Side-chain replacements in a nanobody modelled against a Jannaschia Hint domain

The target was a Hedgehog/Intein (Hint) domain-containing protein from Jannaschia.

Target sequence: MSQPRIFAAPSANPETDVAPRPKRVSPDVEPAPRRVPALDAGPEALPCLHAGVRVQTPDGAVLVEVLKAGQRVVLHGGQEATLTNVERFVISRPDWAYRAPTWPIRVPVGALGNTAPLRLSPGMRVLLQGPAVSERCGGEVLVAIRDLVGIGGIARDRPLSDIRYFQLSLPDHALLSVEGAYCETAPAGPRLVRPEAERGAARIAFASMSGRPLLE

Starting nanobody, numbered sequentially along the chain: QVQLQESGGGLVQPGGSLRLSCAASGDFIRILYMGWYRQAPGHQRELVAVKYSGGSIIYTESVKGRFTISRDNARKMVYLQMNSLKPEDTAVYYCNARVSYKKGYVRYERDYWGQGTQVTVSS

This is the structural model for those sequences.
Amino acid sequence: MSQPRIFAAPSANPETDVAPRPKRVSPDVEPAPRRVPALDAGPEALPCLHAGVRVQTPDGAVLVEVLKAGQRVVLHGGQEATLTNVERFVISRPDWAYRAPTWPIRVPVGALGNTAPLRLSPGMRVLLQGPAVSERCGGEVLVAIRDLVGIGGIARDRPLSDIRYFQLSLPDHALLSVEGAYCETAPAGPRLVRPEAERGAARIAFASMSGRPLLE
Amino acid sequence: QVQLQESGGGLVQPGGSLRLSCAASGDFIRILYMGWYRQAPGHQRELVAVKYSGGSIIYTESVKGRFTISRDNARKMVYLQMNSLKPEDTAVYYCNARVSYKKGYVRYERDYWGQGTQVTVSS
């Protein structure tokens, strides 16, 4: 299992046939193959970690920017898996200055149980769990971090330099252990809760956990 | 699409030398760096040497003074000259290249890997 597979479609051509990849098994939502470089799709909509975030590995937490295919990471539940790809996306100041939707979302220490501040792409889904979540959502849920902005100090973070996003890929959908929070990898996983109910109920549950109720 | 092809691995006695080669081919525009990683059984893949397009070179500590990385930009080649080989250098060696593309407002940077070439150092 040490043979790396390089999944590359960095040219203007659509992403095409790559080395063996996980078969999609009848999910609620069909994951579309990510086409790099799709004109309107950008890394802010993908599950990315910003540079400076640390990912748990068997040998300790390491900066996301030093991870490569073939290295092992620790998942939710303590299992280990081997990265199949790490893709980096850079958005320079002239491009992000007028595109606030591309900006990372900052997660303060403790907001997700995290032990350090996190910077995540807006499309990164994070695990919410606990009694309030189970009660209102019927179990654990994955929620895009952008949908938690305004709760628990979570906010869109204007960059100081280039935006550097990293998308980590595994053979199957999984949740990475990231500074005590759990963040989604590629490929995308099934939805745990329908989007409309998921956002409302998840936001209410999360707000109750952070001690700042949403105004209704 | 970028392809990397390694060659030059083999069996060598302790203290011996090998020269690894890697050719980059395919549809690419800009290579940010090329280098070598290695993986021994039971270990994670580790950096050996990398040479950036700007000329900077990084070696892992255990190979400094023994290994030399070089590039031929015109032929899209990277080489690893390995001298004073030790049994601890036994591993599969992987060529790595990072290339850059720009599409719209995003600069994509992607790693490409070769299939690996075995280096075995034993008497």
């Amino acid at each position: 299992m040490s043979q790396p597979r390089i999944f590359a479609a960095p040219s203007a051509n659509p992403e095409t046939d790559v080395a063996p990849r996980p078969k999609r098994v009848s999910p609620d939502v069909e994951p579309a193959p990510r086409r790099v470089p799709a004109l309107d799709a950008g890394p802010e909509a993908l599950p990315c970690l910003h540079a400076g975030v640390r990912v748990q590995t068997p040998d300790g937490a390491v900066l996301v920017e030093v991870l490569k295919a073939g290295q092992r990471v620790v998942l939710h539940g303590g299992q280990e898996a081997t990265l199949t790809n790490v893709e980096r996306f850079v958005i320079s100041r002239p491009d992000w200055a007028y595109r606030a939707p591309t900006w990372p979302i900052r997660v303060p220490v403790g907001a997700l149980g995290n032990t350090a501040p996190l910077r995540l792409s807006p499309g990164m889904r994070v695990l919410l769990q606990g009694p309030a979540v189970s009660e209102r959502c019927g179990g654990e849920v994955l929620v895009a971090i952008r949908d938690l902005v305004g709760i628990g100090g979570i906010a869109r973070d204007r960059p100081l330099s280039d935006i550097r996003y990293f998308q980590l890929s595994l053979p199957d959908h999984a949740l990475l252990s990231v500074e005590g929070a759990y963040c989604e990898t590629a490929p995308a996983g099934p939805r745990l809760v329908r989007p409309e109910a998921e956002r409302g109920a998840a936001r209410i549950a999360f707000a109750s956990m952070s001690g700042r109720p949403l105004l209704e | 699409q970028v392809q990397l092809q390694e060659s030059g691995g083999g069996l060598v006695q302790p203290g011996g030398s090998l020269r690894l080669s890697c050719a980059a081919s395919g549809d690419f525009i800009r290579i940010l760096y090329m280098g070598w990683y290695r993986q021994a059984p039971g270990h994670q893949r580790e950096l050996v040497a990398v040479k950036y397009s700007g000329g900077s070179i990084i070696y892992t500590e255990s190979v400094k003074g023994r290994f030399t990385i070089s590039r031929d930009n015109a032929r899209k080649m990277v080489y690893l000259q390995m001298n004073s080989l030790k049994p601890e250098d036994t591993a599969v060696y992987y060529c790595n290249a990072r290339v850059s593309y720009k599409k719209g407002y995003v600069r994509y940077e992607r790693d490409y890997w070769g299939q690996g070439t075995q280096v075995t150092v034993s008497s």

All structures were predicted, and every statement about binding rests on computed assessments of those models rather than on measurement.

The first design made the replacement R110Y in CDR3 of the nanobody, where the arginine formed a salt bridge with target E87 and lay against target V36. Binding was predicted to weaken greatly, and the starting sequence remained the parent. The variant could not be placed reliably on the target, probably because a neutral tyrosine cannot supply the charge that paired with E87.

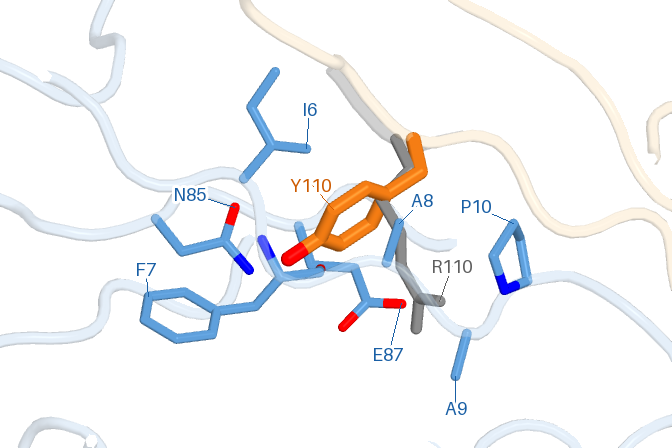
R110Y overlaid on the parent's pose near target N85 and E87, with the old side chain in gray, the new one in orange and target residues in blue. Only one of the repeated predictions is pictured each time, with dashes for its possible hydrogen bonds; some don't hold up in repeat predictions, and the text doesn't count them.

R98L altered a CDR3 arginine that sat close to the like charges of target K68 and R88. This replacement was predicted to strengthen binding, and the design became the parent. In a different pose, the leucine rested against R88. It likely relieved the repulsion while offering a nonpolar surface to the long arginine side chain.

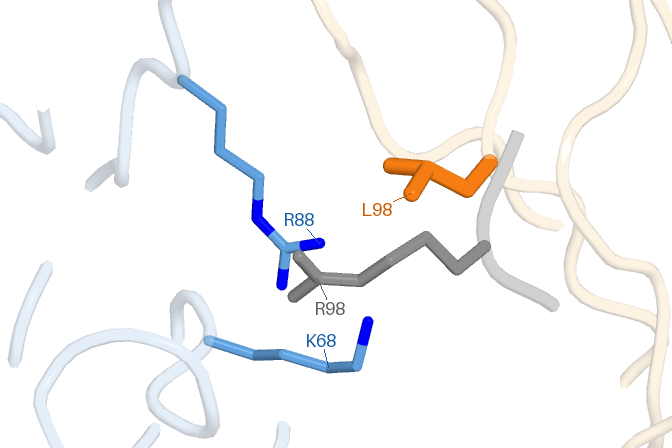
R98L with target K68 and R88.

Y105R replaced a CDR3 tyrosine that hydrogen-bonded to target E44 and nestled among target I91, D95, R99 and T102. Predicted binding fell sharply, so the parent was kept. No dependable binding mode emerged. Despite the acidic residues nearby, a flexible cation was probably a poor substitute for the ring, particularly beside R99.

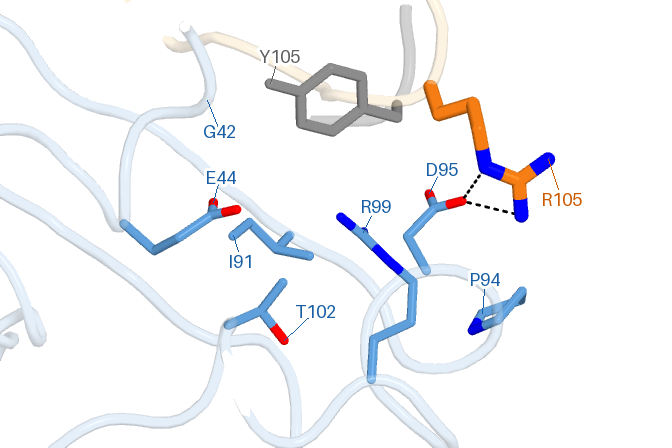
Y105R with target E44, I91, D95, R99 and T102.

The next design combined L98I, V106I, D111L and Y112W in CDR3. In the parent, L98 touched target R88, V106 lay on target P43 and F89, and D111 formed salt bridges with target K68 and R88, while Y112 had no stable contact. The set was predicted to weaken binding severely and was dropped. Its position on the target was uncertain. Losing the aspartate's charge is a plausible cause, though no replacement was isolated.

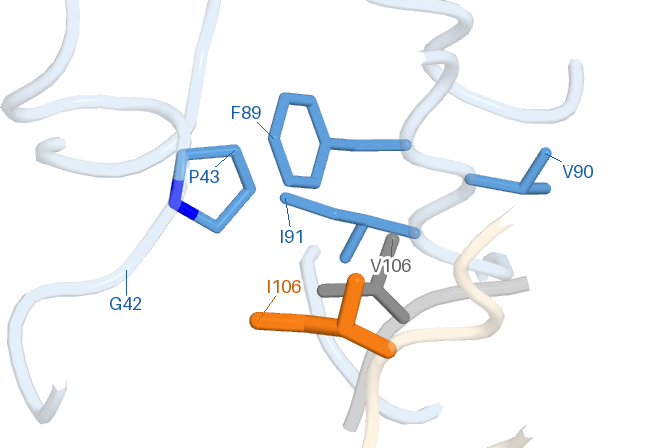
V106I with target P43, F89 and I91.

Y108I exchanged a CDR3 tyrosine that leaned on target F89. Predicted binding was essentially unchanged, and the parent stood. With a shift in pose, the isoleucine touched both F89 and target E87, suggesting that this contact did not require an aromatic ring.

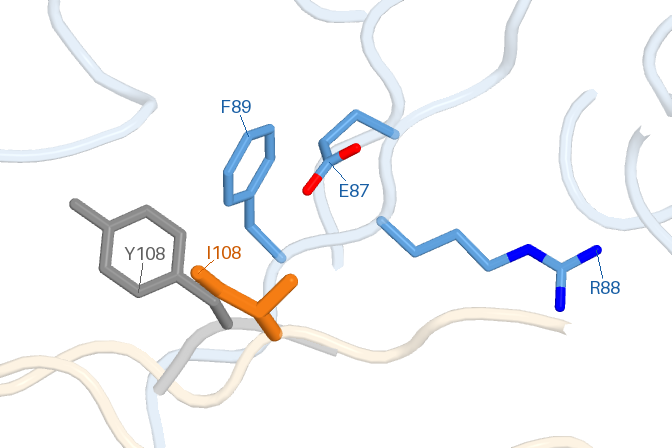
Y108I with target E87, R88 and F89.

I58V in CDR2 was then joined with Y105F, V106P and E109M in CDR3. I58 touched target Q3, Y105 hydrogen-bonded to target E44, V106 met target P43 and F89, and E109 made a backbone hydrogen bond with target R88. A large predicted loss of binding followed, and none was retained. The model gave no trustworthy placement. Removal of the tyrosine hydroxyl, or a proline constraining the loop beside its backbone pairing, could have contributed.

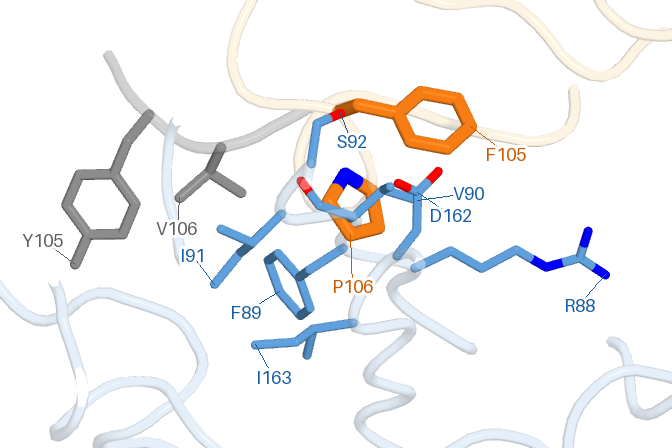
Y105F and V106P overlaid on the parent's pose near target R88, F89, V90 and I91.

R107I changed a CDR3 residue that lay against target V90 and formed a backbone-to-backbone hydrogen bond with it. The replacement was predicted to leave binding about the same and was not adopted. Although the pose differed, isoleucine kept both interactions, so the arginine's charge appeared dispensable.

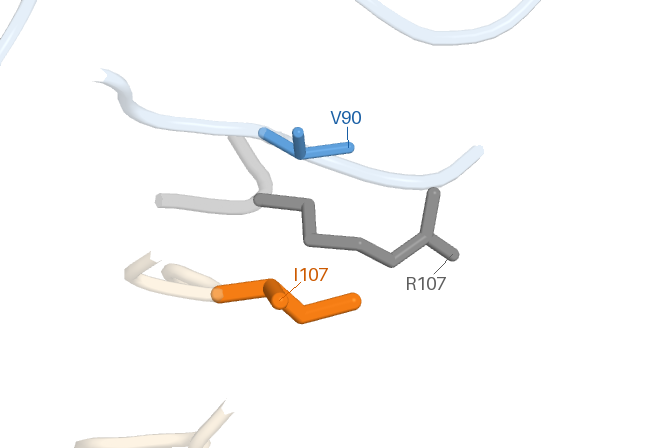
R107I with target V90, the parent overlaid on the new pose.

R107I and Y108I, at the positions facing target V90 and F89, returned alongside I29R in CDR1 and G54Y in CDR2, where neither original residue had a persistent contact. Together they were predicted to strengthen binding, and all passed into the new parent. I107 kept the backbone bond to V90, I108 touched target E87 and F89, and R29 and Y54 found no steady partner. As the pose shifted, framework R45 gained a backbone hydrogen bond to target Q71, and binder D111 settled against target K68. Each isoleucine had been neutral alone, so the gain may have come from their combination or indirectly from the other replacements.

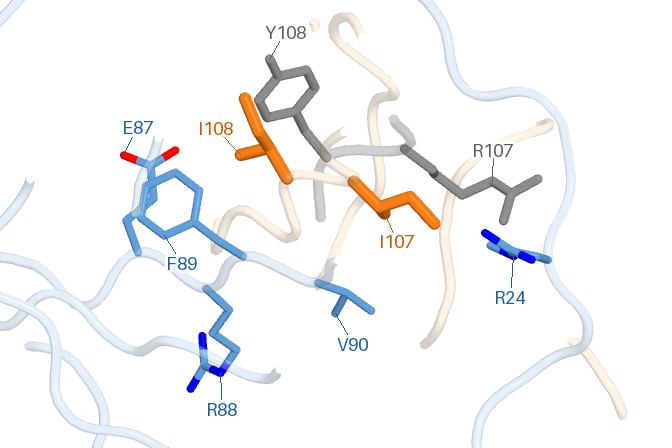
R107I and Y108I with target E87, R88, F89 and V90, the parent overlaid on the new pose.

I108S placed a small polar residue where the isoleucine touched target E87 and F89. The models indicated weaker binding, and isoleucine stayed. Serine hydrogen-bonded to E87 and still reached F89; in the shifted pose, binder E109 gained a salt bridge with target R88, but framework Y37 lost contact with target K68. The new polar interactions apparently did not make up for the reduced nonpolar contact.

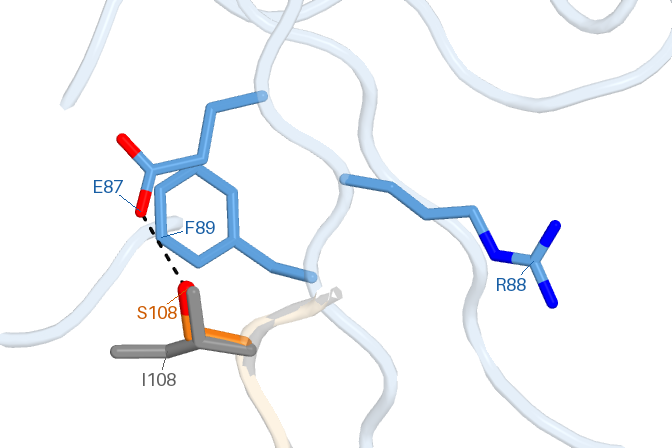
I108S with target E87, R88 and F89.

I108V shortened the same isoleucine, beside target E87 and F89, by one carbon. It made little difference to predicted binding, and the parent was unchanged. Valine preserved both contacts, and the salt bridge from binder E109 to target R88 again appeared as the pose moved. Taken with tyrosine and serine, this suggested that hydrophobic character mattered more here than exact size.

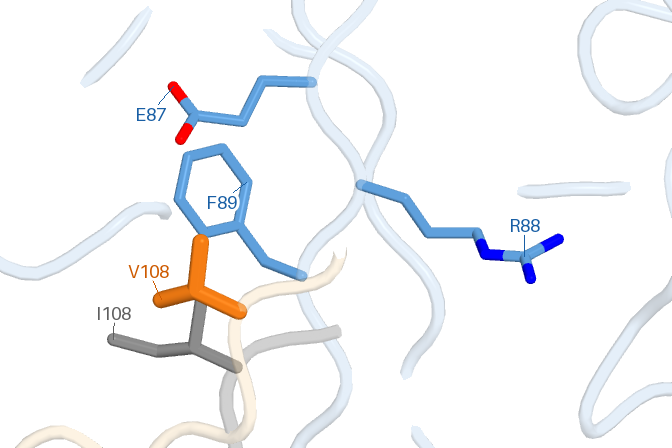
I108V with target E87, R88 and F89.

Another design brought together Y52W and Y54F in CDR2 with K102L and E109F in CDR3. The tyrosines had no lasting contacts, K102 only grazed target D95, and E109 paired with the backbone of target R88 while touching R88 and V90. Binding was predicted to be much weaker, and the design was discarded. No clear pose was obtained. Removing charges that complemented D95 and R88 may have mattered, but the effects could not be separated.

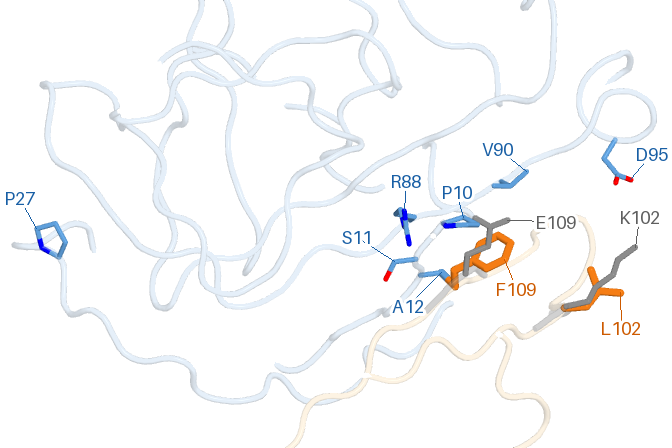
E109F and K102L with target R88, V90 and D95.

Y33S trimmed a CDR1 tyrosine that hydrogen-bonded to target K68. The prediction was for stronger binding, making this design the parent. Serine had no regular contact, but the pose shifted and framework Q44 gained a hydrogen bond to target D59. The smaller side chain may have allowed the framework to seat more favorably.

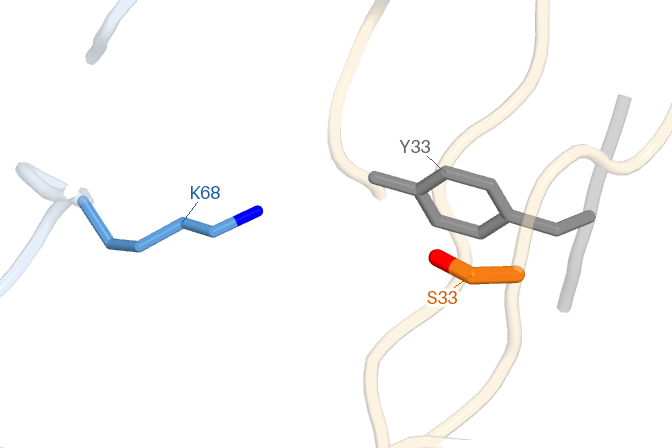
Y33S with target K68.

Y54H in CDR2 was next tried with G104T, I107G and D111R in CDR3. Y54 had no steady partner, G104 brushed target D17, I107 bonded to the backbone of target V90, and D111 bridged to target K68 and R88. The combination was predicted to weaken binding markedly and was set aside. It lacked a well-defined pose. Arginine at 111 would face positive charges, and glycine at 107 might loosen the backbone pairing, though neither was tested alone.

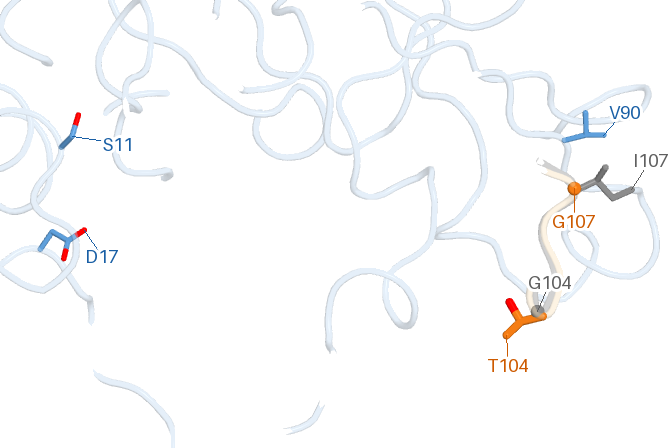
I107G and G104T with target S11, D17 and V90.

Y101W enlarged a CDR3 residue that had no consistent target contact. Predicted binding hardly moved, and the parent was retained. Tryptophan likewise found no partner, which probably explains the tolerance, although the pose shifted and binder I108 lost contact with target E87.

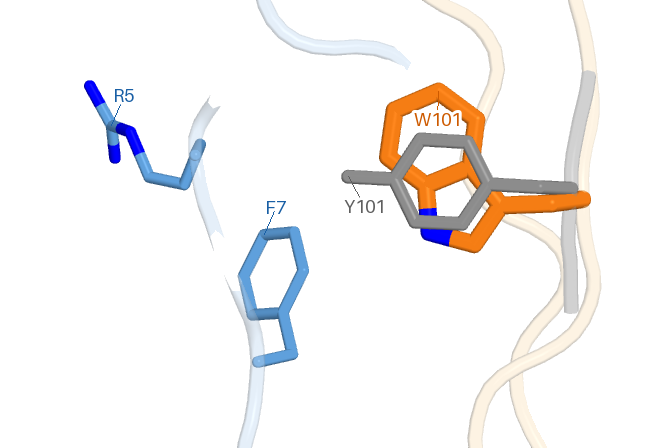
Y101W near target R5 and F7, the parent overlaid on the new pose.

G104R added a long, charged side chain at the CDR3 glycine that skimmed target D17. No appreciable change in binding was predicted, so glycine remained. In a shifted pose the arginine made only glancing contact with target D40, consistent with a peripheral position.

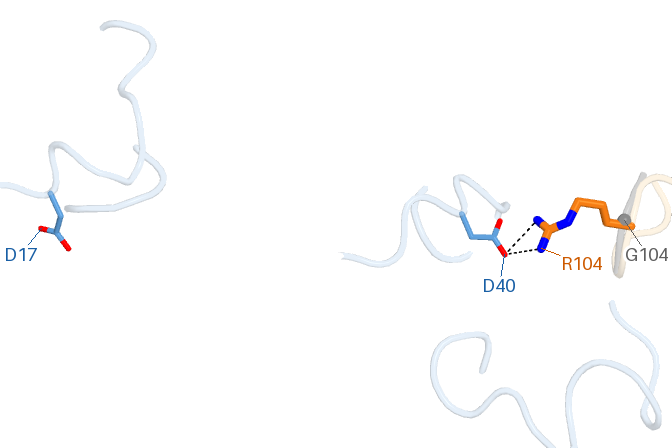
G104R with target D17 and D40.

K102H, Y105G, V106Y and D111W were then made together in CDR3. K102 had formed a salt bridge with target D95, Y105 had filled the site around target E44 and I91, V106 had touched target P43 and F89, and D111 had paired with target K68 and R88. These replacements were predicted to weaken binding substantially and were not kept. H102 lost its partner, G105 scarcely reached I91 and D95, and framework Q44 lost its bond to target D59. Y106 spread onto target G42 and I91, and W111 lay against target K68, V86 and R88, but this added bulk seemingly could not offset the missing ring and charges.

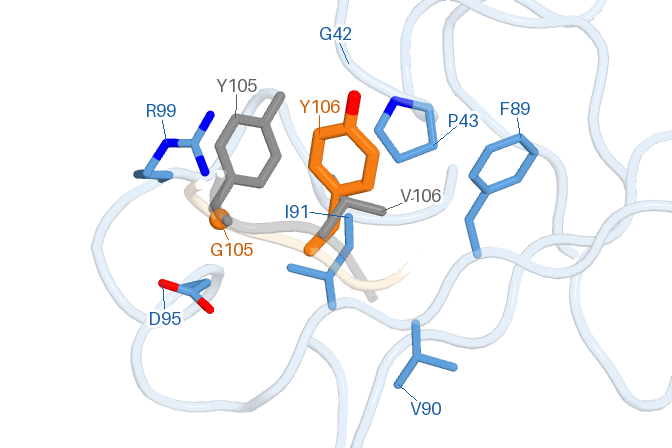
Y105G and V106Y with target G42, P43, F89, I91, D95 and R99.

R30K in CDR1 accompanied Y101F, I108R and D111L in CDR3. R30 had marginal contact with target A12 and Y101 had no stable partner, whereas I108 touched target E87 and F89, and D111 bridged to target K68 and R88. Modelled binding dropped steeply, leaving the parent in place. R108 formed a salt bridge with E87 and still met F89, but K30, F101 and L111 made no steady contacts. Framework Y37 and Q44 also lost contacts with target K68, D59 and Q71. Loss of the aspartate was again a likely contributor.

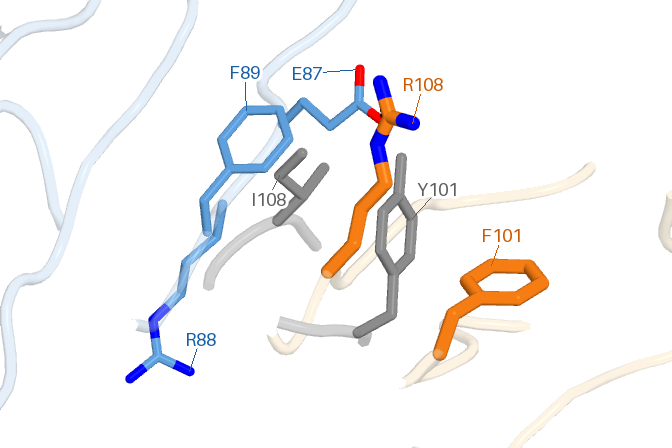
I108R and Y101F with target E87, R88 and F89, the parent overlaid on the new pose.

D27I in CDR1 and Y54D in CDR2 were combined with Y101W and K103Q in CDR3, all at positions without sustained target contact. The design was predicted to strengthen binding and became the parent. The new residues made no steady contacts either, and binder I108 lost its contact with target E87 as the pose shifted. Y101W had been neutral alone, and the contacts did not explain the gain.

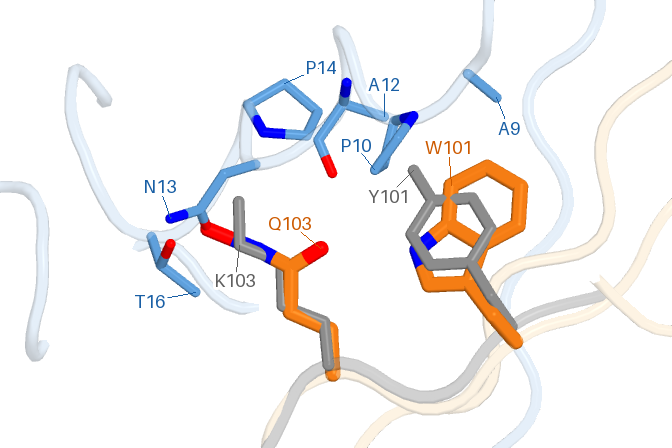
K103Q and Y101W near target A9, P10, A12, N13, P14 and T16, the parent overlaid on the new pose.

This last design was the best overall, with a confidently modelled interface and far stronger predicted binding than the starting nanobody. It carried D27I, I29R, Y33S, Y54D, R98L, Y101W, K103Q, R107I and Y108I.

Final sequence: QVQLQESGGGLVQPGGSLRLSCAASGIFRRILSMGWYRQAPGHQRELVAVKYSDGSIIYTESVKGRFTISRDNARKMVYLQMNSLKPEDTAVYYCNALVSWKQGYVIIERDYWGQGTQVTVSS

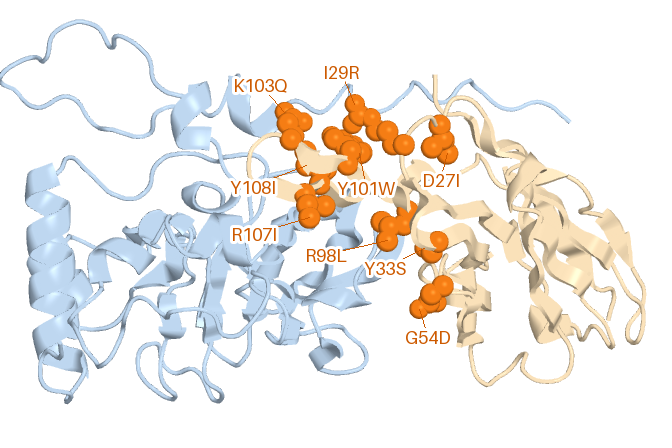
The final complex, with the target in pale blue, the binder in pale orange and side chains that differ from the start as orange spheres.

For this target, the predictions favored a CDR3 whose residues 107 and 109 paired with the backbone of target V90 and R88. Around that pairing, they favored tyrosine at binder position 105 in the site formed by target E44, I91, D95, R99 and T102, and a hydrophobic residue at 108 against target F89, with valine retained at 106. The preferred charges complemented the target: binder R110 faced E87, and, on less direct evidence, binder D111 faced K68 and binder K102 faced D95. Leucine suited position 98 beside target R88, and a small serine suited position 33, while framework Y37, Q44, R45 and W113 extended the interface over target D59, K68 and G70 to R72. The models argued against positive charge facing target K68 and R88, serine at 108, and giving up binder Y105 or R110. Every design that replaced D111 also had much weaker predicted binding, although always in the company of other replacements.